Researcher: This site asks a binder to satisfy the backbone hydrogen bonds of an exposed strand while covering the mixed nonpolar and polar surface of a neighbouring helix and loop. The target is the DIX domain of Axin-like protein 1 from Caenorhabditis briggsae, and the binder is a 93-residue minibinder.

Target: EIQKLTVELRYENDVPMVAKISANQSVTLRYFRHLFGLHYSDNCRFFFKSTCEDGSAHYQWTLLFQDDDILPVFQNRITAICRMCP

Starting binder: QRFPFPPELDPSKGGSELFENRRKFIRSIAGYRVTDEEIEEIEERLRRDVQILVRAGVFRALESVEYDPRTRIITVVVVMRDGTEISFPIQFQ

In silico complex, binder last:
């Protein structure tokens, strides 16, 4: 049985787009951009829901910008928000 | 107005072209007041377009196309040839 990993992306307060992909490897930001057709010319920052390691909150948003960054998995999904830069 | 599922959709690009087309479609209807009747016509068009692509082997399957009039969201769920399941909502004003 192959387990699927859920990957979500939303722009600001829009309804999220969802892709369910094979859970057989780590997901890089490069792959994430390819998955959702995200161009480097877009003036957008990506925040990913991640574990809050000191326990002060249920989760935190981590800014990632390097293509080789491994995206955090929280509660069995990758949850991303795109925020447009001014 | 360009719909997200054109007949020339390239299956080798996985989900990336599909999400790009969705983004362009949503921008093309921004600022328009789309009636429920028009949304239902769009839903039928989307279903027909996806079914053509399934028959052509671009998609493995169409899971669903559903409109929720309370939220004014059409949700399209397809399975790509590589087994990736794509769910993308289209919200109308």
């Amino acid at each position: 049985e192959i387990q699927k990993l859920t990957v979500e992306l939303r722009y600001e307060n829009d309804v999220p787009m969802v892709a369910k992909i094979s859970a057989n490897q780590s997901v890089t930001l490069r792959y994430f951009r390819h998955l959702f057709g995200l161009h480097y010319s877009d003036n957008c920052r990506f925040f990913f829901k991640s574990t809050c390691e000191d326990g002060s909150a249920h989760y935190q948003w981590t800014l990632l910008f390097q293509d080789d960054d491994i995206l955090p998995v929280f509660q069995n999904r990758i949850t991303a928000i795109c925020r447009m830069c001014p | 107005q360009r719909f997200p599922f054109p007949p020339e959709l390239d299956p080798s690009k996985g989900g990336s072209e599909l999400f790009e087309n969705r983004r362009k479609f949503i921008r093309s209807i921004a600022g328009y007041r789309v009636t429920d009747e028009e949304i239902e016509e769009i839903e039928e068009r989307l279903r027909r377009d996806v079914q053509i692509l399934v028959r052509a082997g671009v998609f493995r399957a169409l899971e669903s196309v559903e409109y929720d009039p309370r939220t004014r969201i059409i949700t399209v769920v397809v399975v790509m040839r590589d087994g990736t399941e794509i769910s993308f909502p289209i919200q109308f004003q």

How do they meet?

Modeller: All the structures and outcomes here are computed predictions, untested by experiment. In the binder's third strand, Glu85 and Ser87 pair backbones with target Lys20 and Val18, while Pro89 rests on target Val15 and Pro16. From the binder's first helix, Phe19 lies against target Met17 and Phe36, and Arg23 hydrogen-bonds to target Tyr11 and Gly37.

Researcher: What does the first round, S16E/F19E/I86V, do?

Modeller: It gives a predicted loss, so the starting design stays. Binder Ser16 originally touches target His34, Phe19 covers nonpolar surface, and Ile86 grazes target Val18 and Ala19. Adding two carboxylates nearby may be costly, but the variant has no reliable pose to explain the result.

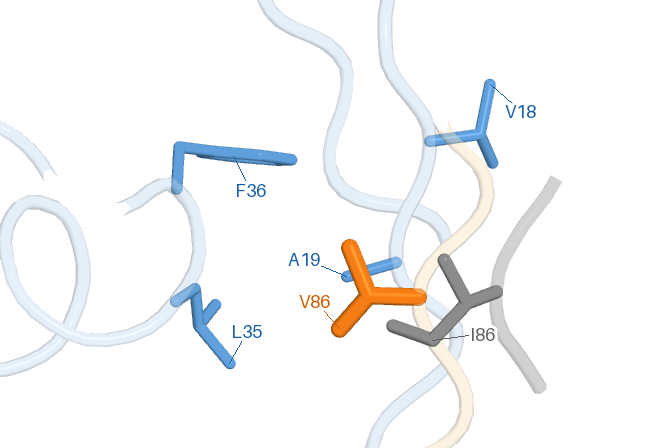
I86V near target Val18, Ala19, Leu35 and Phe36, with the old side chain gray, the new one orange and target residues blue. Dashes in these pictures mark polar contacts in a single prediction; the text counts only contacts that most of the models share.

Researcher: And F19E/I86V/S87T?

Modeller: Predicted affinity is slightly higher, and all three changes carry forward. The pose shifts: binder Glu19 only brushes target His34, while Val86 settles against target Ala19 and Phe36, perhaps replacing some of the lost ring's coverage. Binder Thr87 keeps the strand pairing, and Arg22 moves from target Met17 to hydrogen-bond with His34. No single change can take the credit.

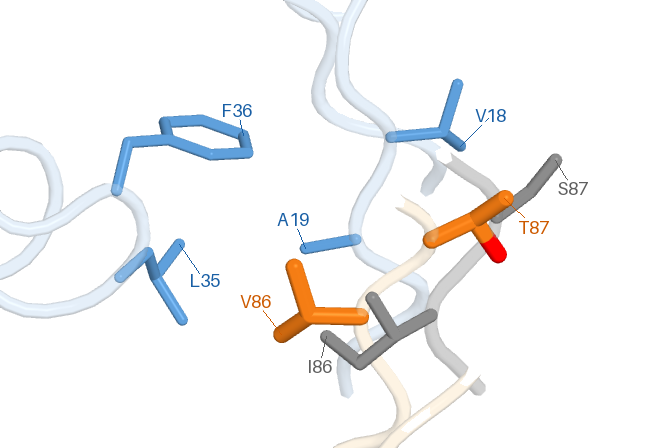
I86V and S87T with target Val18, Ala19, Leu35 and Phe36.

Researcher: How does A30F/D82I/P89L fare?

Modeller: It is inferior by the score and is dropped. Binder Phe30 reaches target Met17 and Val18, but Ile82 cannot make aspartate's hydrogen bond to target Tyr31. Binder Leu89 leaves proline's patch for target Val18 and Lys20, and binder Glu85 loses its backbone pairing. The shifted strand alignment may outweigh the added packing.

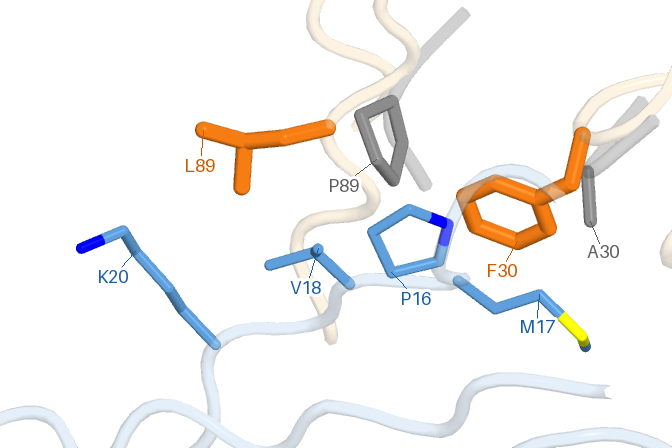
P89L and A30F with target Pro16, Met17, Val18 and Lys20, the old binder overlaid on the new pose.

Researcher: What about R81N, in a binder loop?

Modeller: A slight predicted gain, and it is kept. The change removes a positive charge, but neither side chain holds a contact with the target, so the contacts offer no explanation.

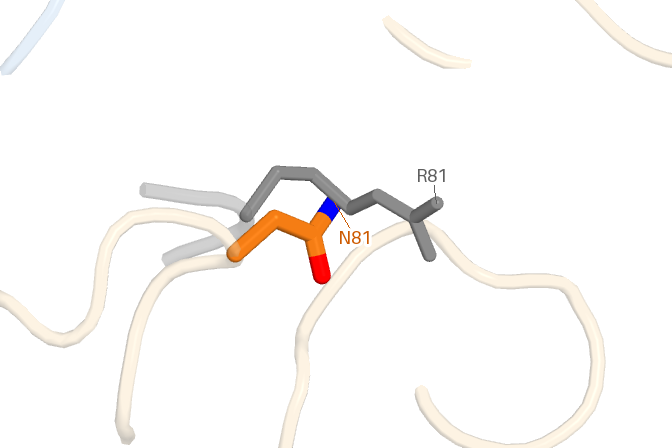
R81N, with no target residue close enough to draw.

Researcher: What comes of S16E/F88L?

Modeller: It is slightly superior by the score and becomes the best design so far. Binder position 16 now has no lasting contact as serine or glutamate. Binder Leu88 lies against target Met17 as phenylalanine does, suggesting that a ring is unnecessary there. Binder Met80 also gains contact with target His34.

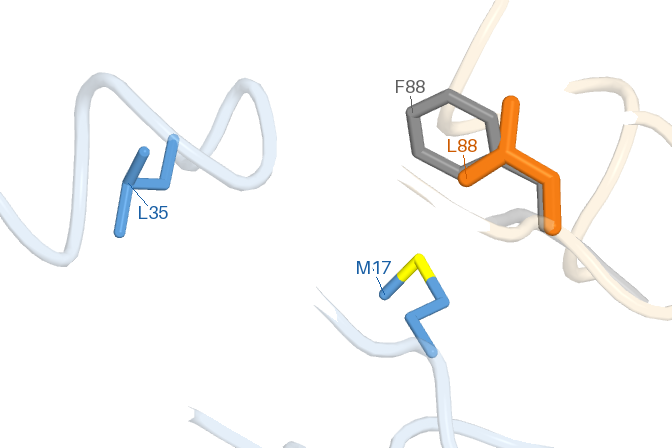
F88L with target Met17 and Leu35.

Researcher: And N21L/R33E/V79I?

Modeller: Predicted affinity is far lower, and the changes are discarded. Binder positions 21 and 79 have no stable contacts beforehand, whereas Arg33 hydrogen-bonds to target Asn13 and the Glu12 backbone. Glutamate cannot donate such bonds, making the charge reversal a suspect, but it is not isolated and the new pose is uncertain.

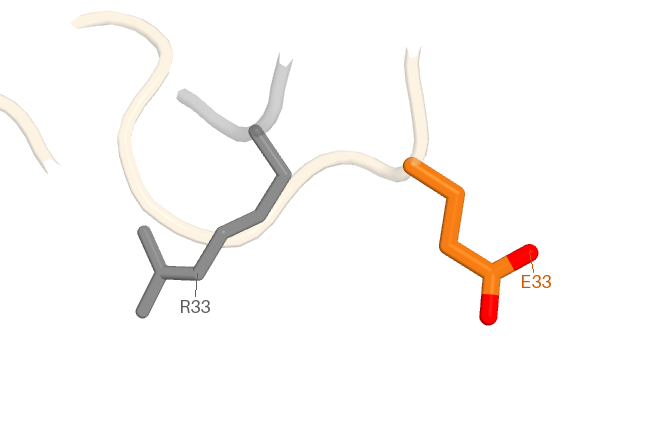
R33E, the old binder overlaid on the new pose, with no target residue near enough to draw.

Researcher: What does R48E do in the binder's second helix?

Modeller: Predicted affinity is essentially unchanged, so Arg48 stays. Neither residue engages the target steadily, which may be why this reversal is tolerated, although binder Arg23 loses its packing against target His39.

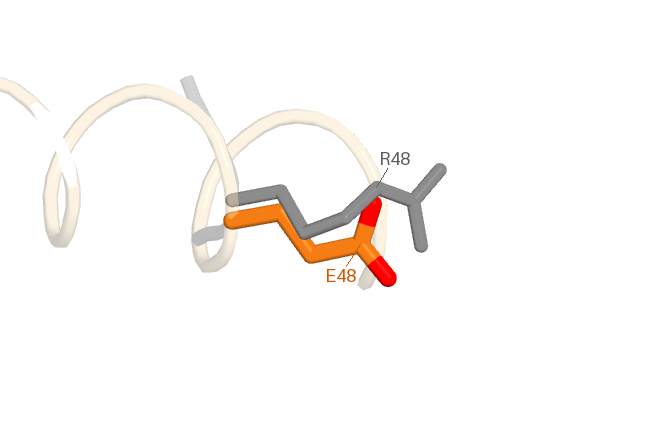
R48E, with no target residue in drawing range.

Researcher: How about R23Q/E85Q?

Modeller: That round is a predicted loss and is set aside. Binder Arg23 touches target Gly37 and His39, while the shorter glutamine reaches only Gly37. Binder Arg22 also stops packing against target His34. Binder Gln85 keeps its backbone bond to target Lys20 but gives up a complementary charge, so either change could contribute.

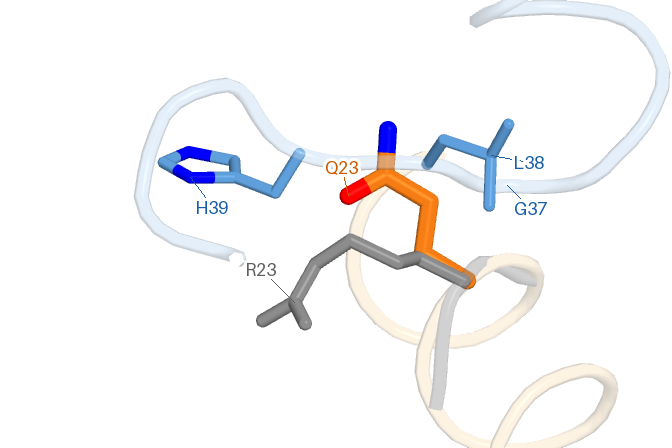
R23Q with target Gly37, Leu38 and His39.

Researcher: And E19H/L88W?

Modeller: It is about level by the score and is not adopted. Binder Glu19 hydrogen-bonds to target His34; in a different pose, His19 bonds to the backbones of target His34 and Gly37. Binder Trp88 leaves target Met17 for Ala19 and Leu35. One arrangement seems to be traded for a comparable one.

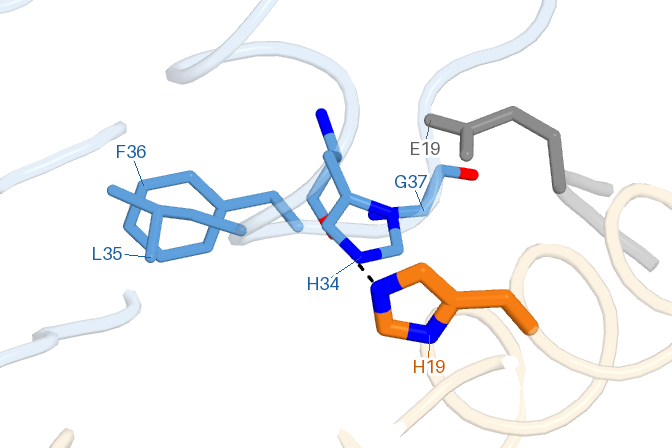
E19H with target His34, Leu35, Phe36 and Gly37, the old binder overlaid on the new pose.

Researcher: What happens with D36E/E43M/T84A?

Modeller: Predicted affinity is higher, and all three are kept. Binder positions 36 and 43, in the second helix, make no persistent contact. In the third strand, Thr84 only skims the target, whereas Ala84 fits against target Ile21, and binder Asp82 gains packing on target Tyr31. A small nonpolar side chain may allow closer seating, though this round does not isolate it.

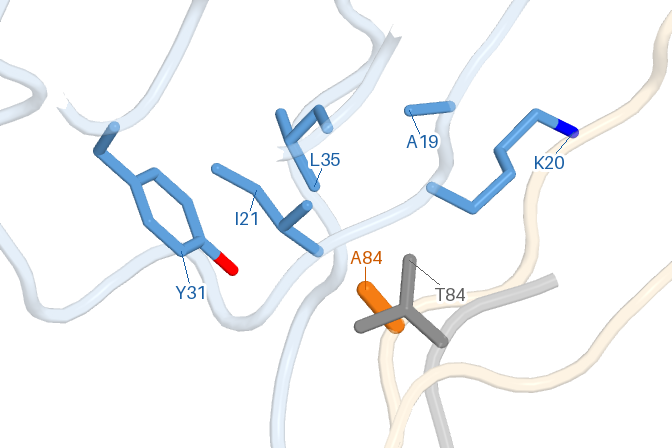
T84A with target Ala19, Lys20, Ile21, Tyr31 and Leu35.

Researcher: And I29L, in the binder's first helix?

Modeller: It is inferior by the score, so Ile29 remains. Neither isomer holds a target contact, yet binder Arg23 trades packing on target Gly37 for a salt bridge with target Asp42. The altered branching may reposition the helix, but the cause is unclear.

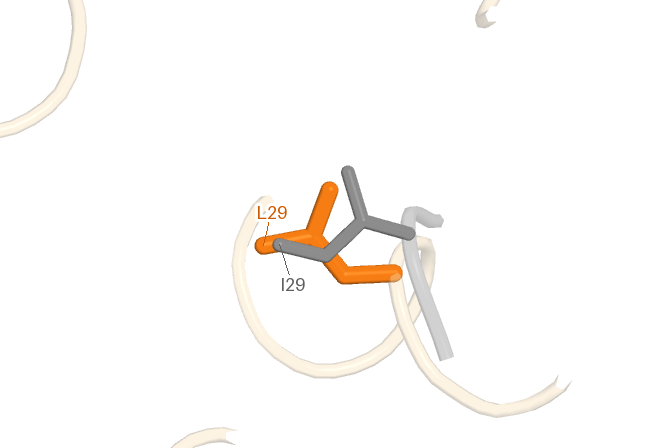
I29L, with no target residue close enough to show.

Researcher: How does R23Y/T87W compare?

Modeller: It brings a predicted gain and becomes the best design so far. Where arginine contacts target Gly37, binder Tyr23 covers target Phe36 and Gly37 and hydrogen-bonds to the Leu35 backbone. Binder Trp87 keeps the strand pairing and adds packing across target Val18 and Lys20. Both rings plausibly bury more surface. Binder Glu20 also gains contact with target His39, and binder Arg27 bonds to the target's Phe36 backbone.

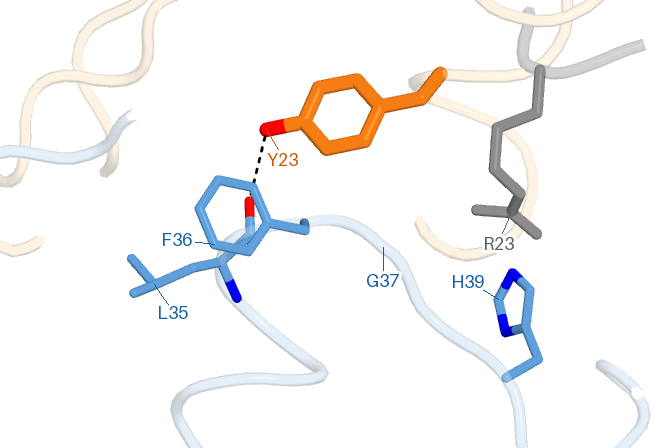
R23Y with target Leu35, Phe36, Gly37 and His39.

Researcher: What about G15P/Y23R?

Modeller: Predicted affinity is lower, and neither is kept. Binder position 15 has no firm contact either way. Binder Arg23 returns to target Gly37 without tyrosine's hold on Leu35 and Phe36, and binder Glu20, Arg22 and Arg27 each lose an interaction. Tyrosine may therefore help seat the whole helix.

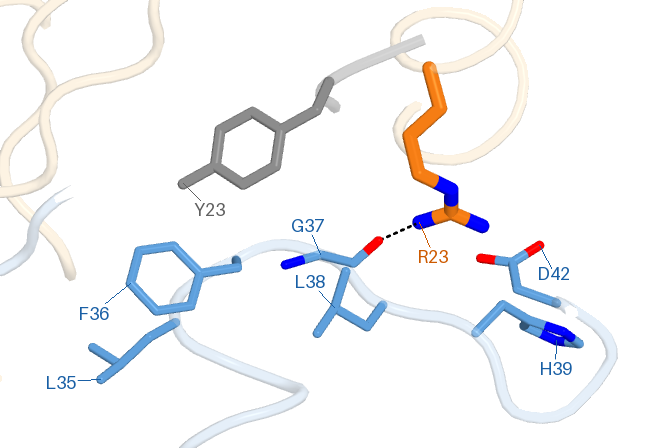
Y23R with target Leu35 through His39, and Asp42.

Researcher: And G15P/F92L?

Modeller: There is no appreciable predicted change, so the best design so far stands. Neither position engages the target steadily, and contacts gained by binder Tyr23 may offset losses at Glu20, Arg27 and Leu88. Proline appears tolerable, pointing to Y23R as the likelier cause of the previous loss.

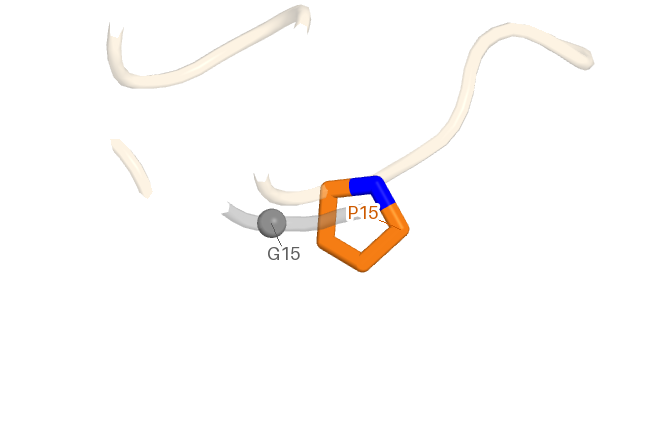
G15P, with no target residue near enough to show.

Researcher: What does E20L/Y23R give?

Modeller: A predicted loss, so both are dropped. Binder Leu20 still touches target His39, but the backbone hydrogen bond disappears. Binder Arg23 and Arg27 form salt bridges with target Asp42, while bonds to the target backbone at His34, Leu35 and Phe36 are lost. The new charge pairs apparently fail to compensate.

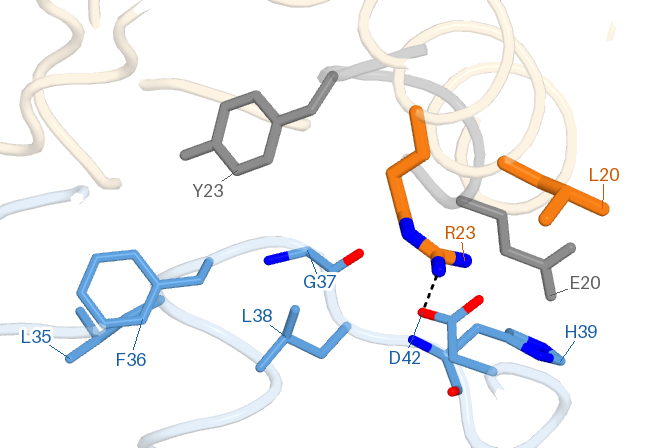
Y23R and E20L with target Leu35 through His39, and Asp42.

Researcher: And G15P/Y23R/I29L?

Modeller: That combination is inferior by the score and is not retained. Binder positions 15 and 29 remain without stable contacts. Binder Arg23 lies against target Gly37 and His39 but lacks tyrosine's bond to target Leu35. This fits a preference for tyrosine, although I29L may contribute too.

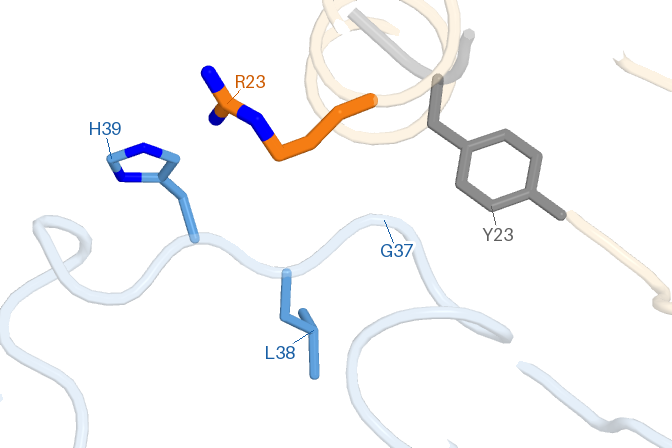
Y23R with target Gly37, Leu38 and His39, the old binder overlaid on the new pose.

Researcher: How does I73M/W87R fare?

Modeller: Predicted affinity is slightly lower, and neither carries forward. In the binder's second strand, Met73 only grazes target Val15, which isoleucine packs against. Binder Arg87 keeps its bond and packing with target Val18 but loses target Lys20, possibly through like-charge repulsion.

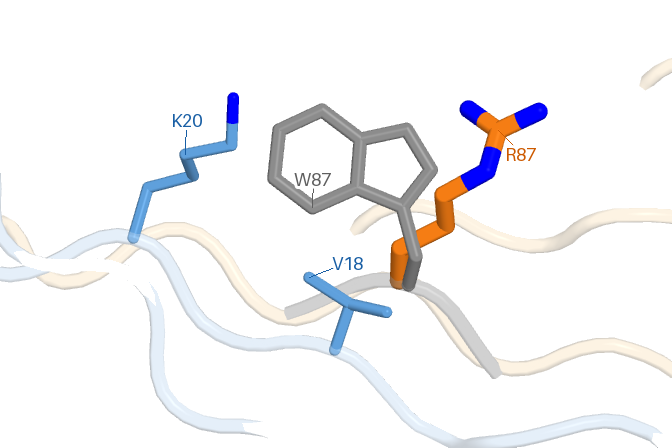
W87R with target Val18 and Lys20.

Researcher: Which design is best overall?

Modeller: The one carrying S16E/F19E/R23Y/D36E/E43M/R81N/T84A/I86V/S87W/F88L. Its predicted affinity is far higher than the starting design's, and its interface is modelled with confidence.

Final binder: QRFPFPPELDPSKGGEELEENRYKFIRSIAGYRVTEEEIEEIMERLRRDVQILVRAGVFRALESVEYDPRTRIITVVVVMNDGAEVWLPIQFQ

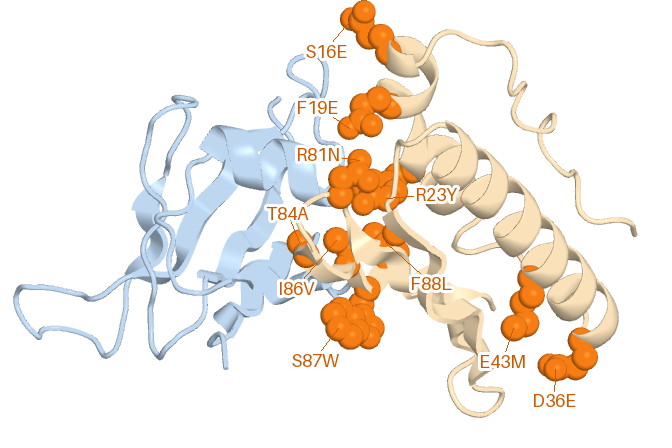
The final complex, target pale blue and binder pale orange, with side chains that differ from the start as orange spheres.

Researcher: What does this target want from a binder?

Modeller: The predictions favor a strand paired with target Val18 and Lys20 through binder positions 87 and 85, lined with nonpolar side chains of suitable size. These are small Ala84 against target Ile21, Val86 against target Phe36, broad Trp87 across target Val18 and Lys20, Leu88 on target Met17, and Pro89 with Ile73 on target Val15. Nearby, binder Asp82 supplies a polar partner for target Tyr31.

They also favor a helix that hydrogen-bonds to the target backbone from His34 to Gly37, using binder Arg22, Arg27 and Tyr23, whose ring adds packing. They disfavor designs that return position 23 to arginine, even with new salt bridges, displace the strand pairing, or replace binder Ile29 with leucine. Reversing the charge of binder Arg33 also warrants caution. Since most changes come in groups, these individual preferences remain largely inferences.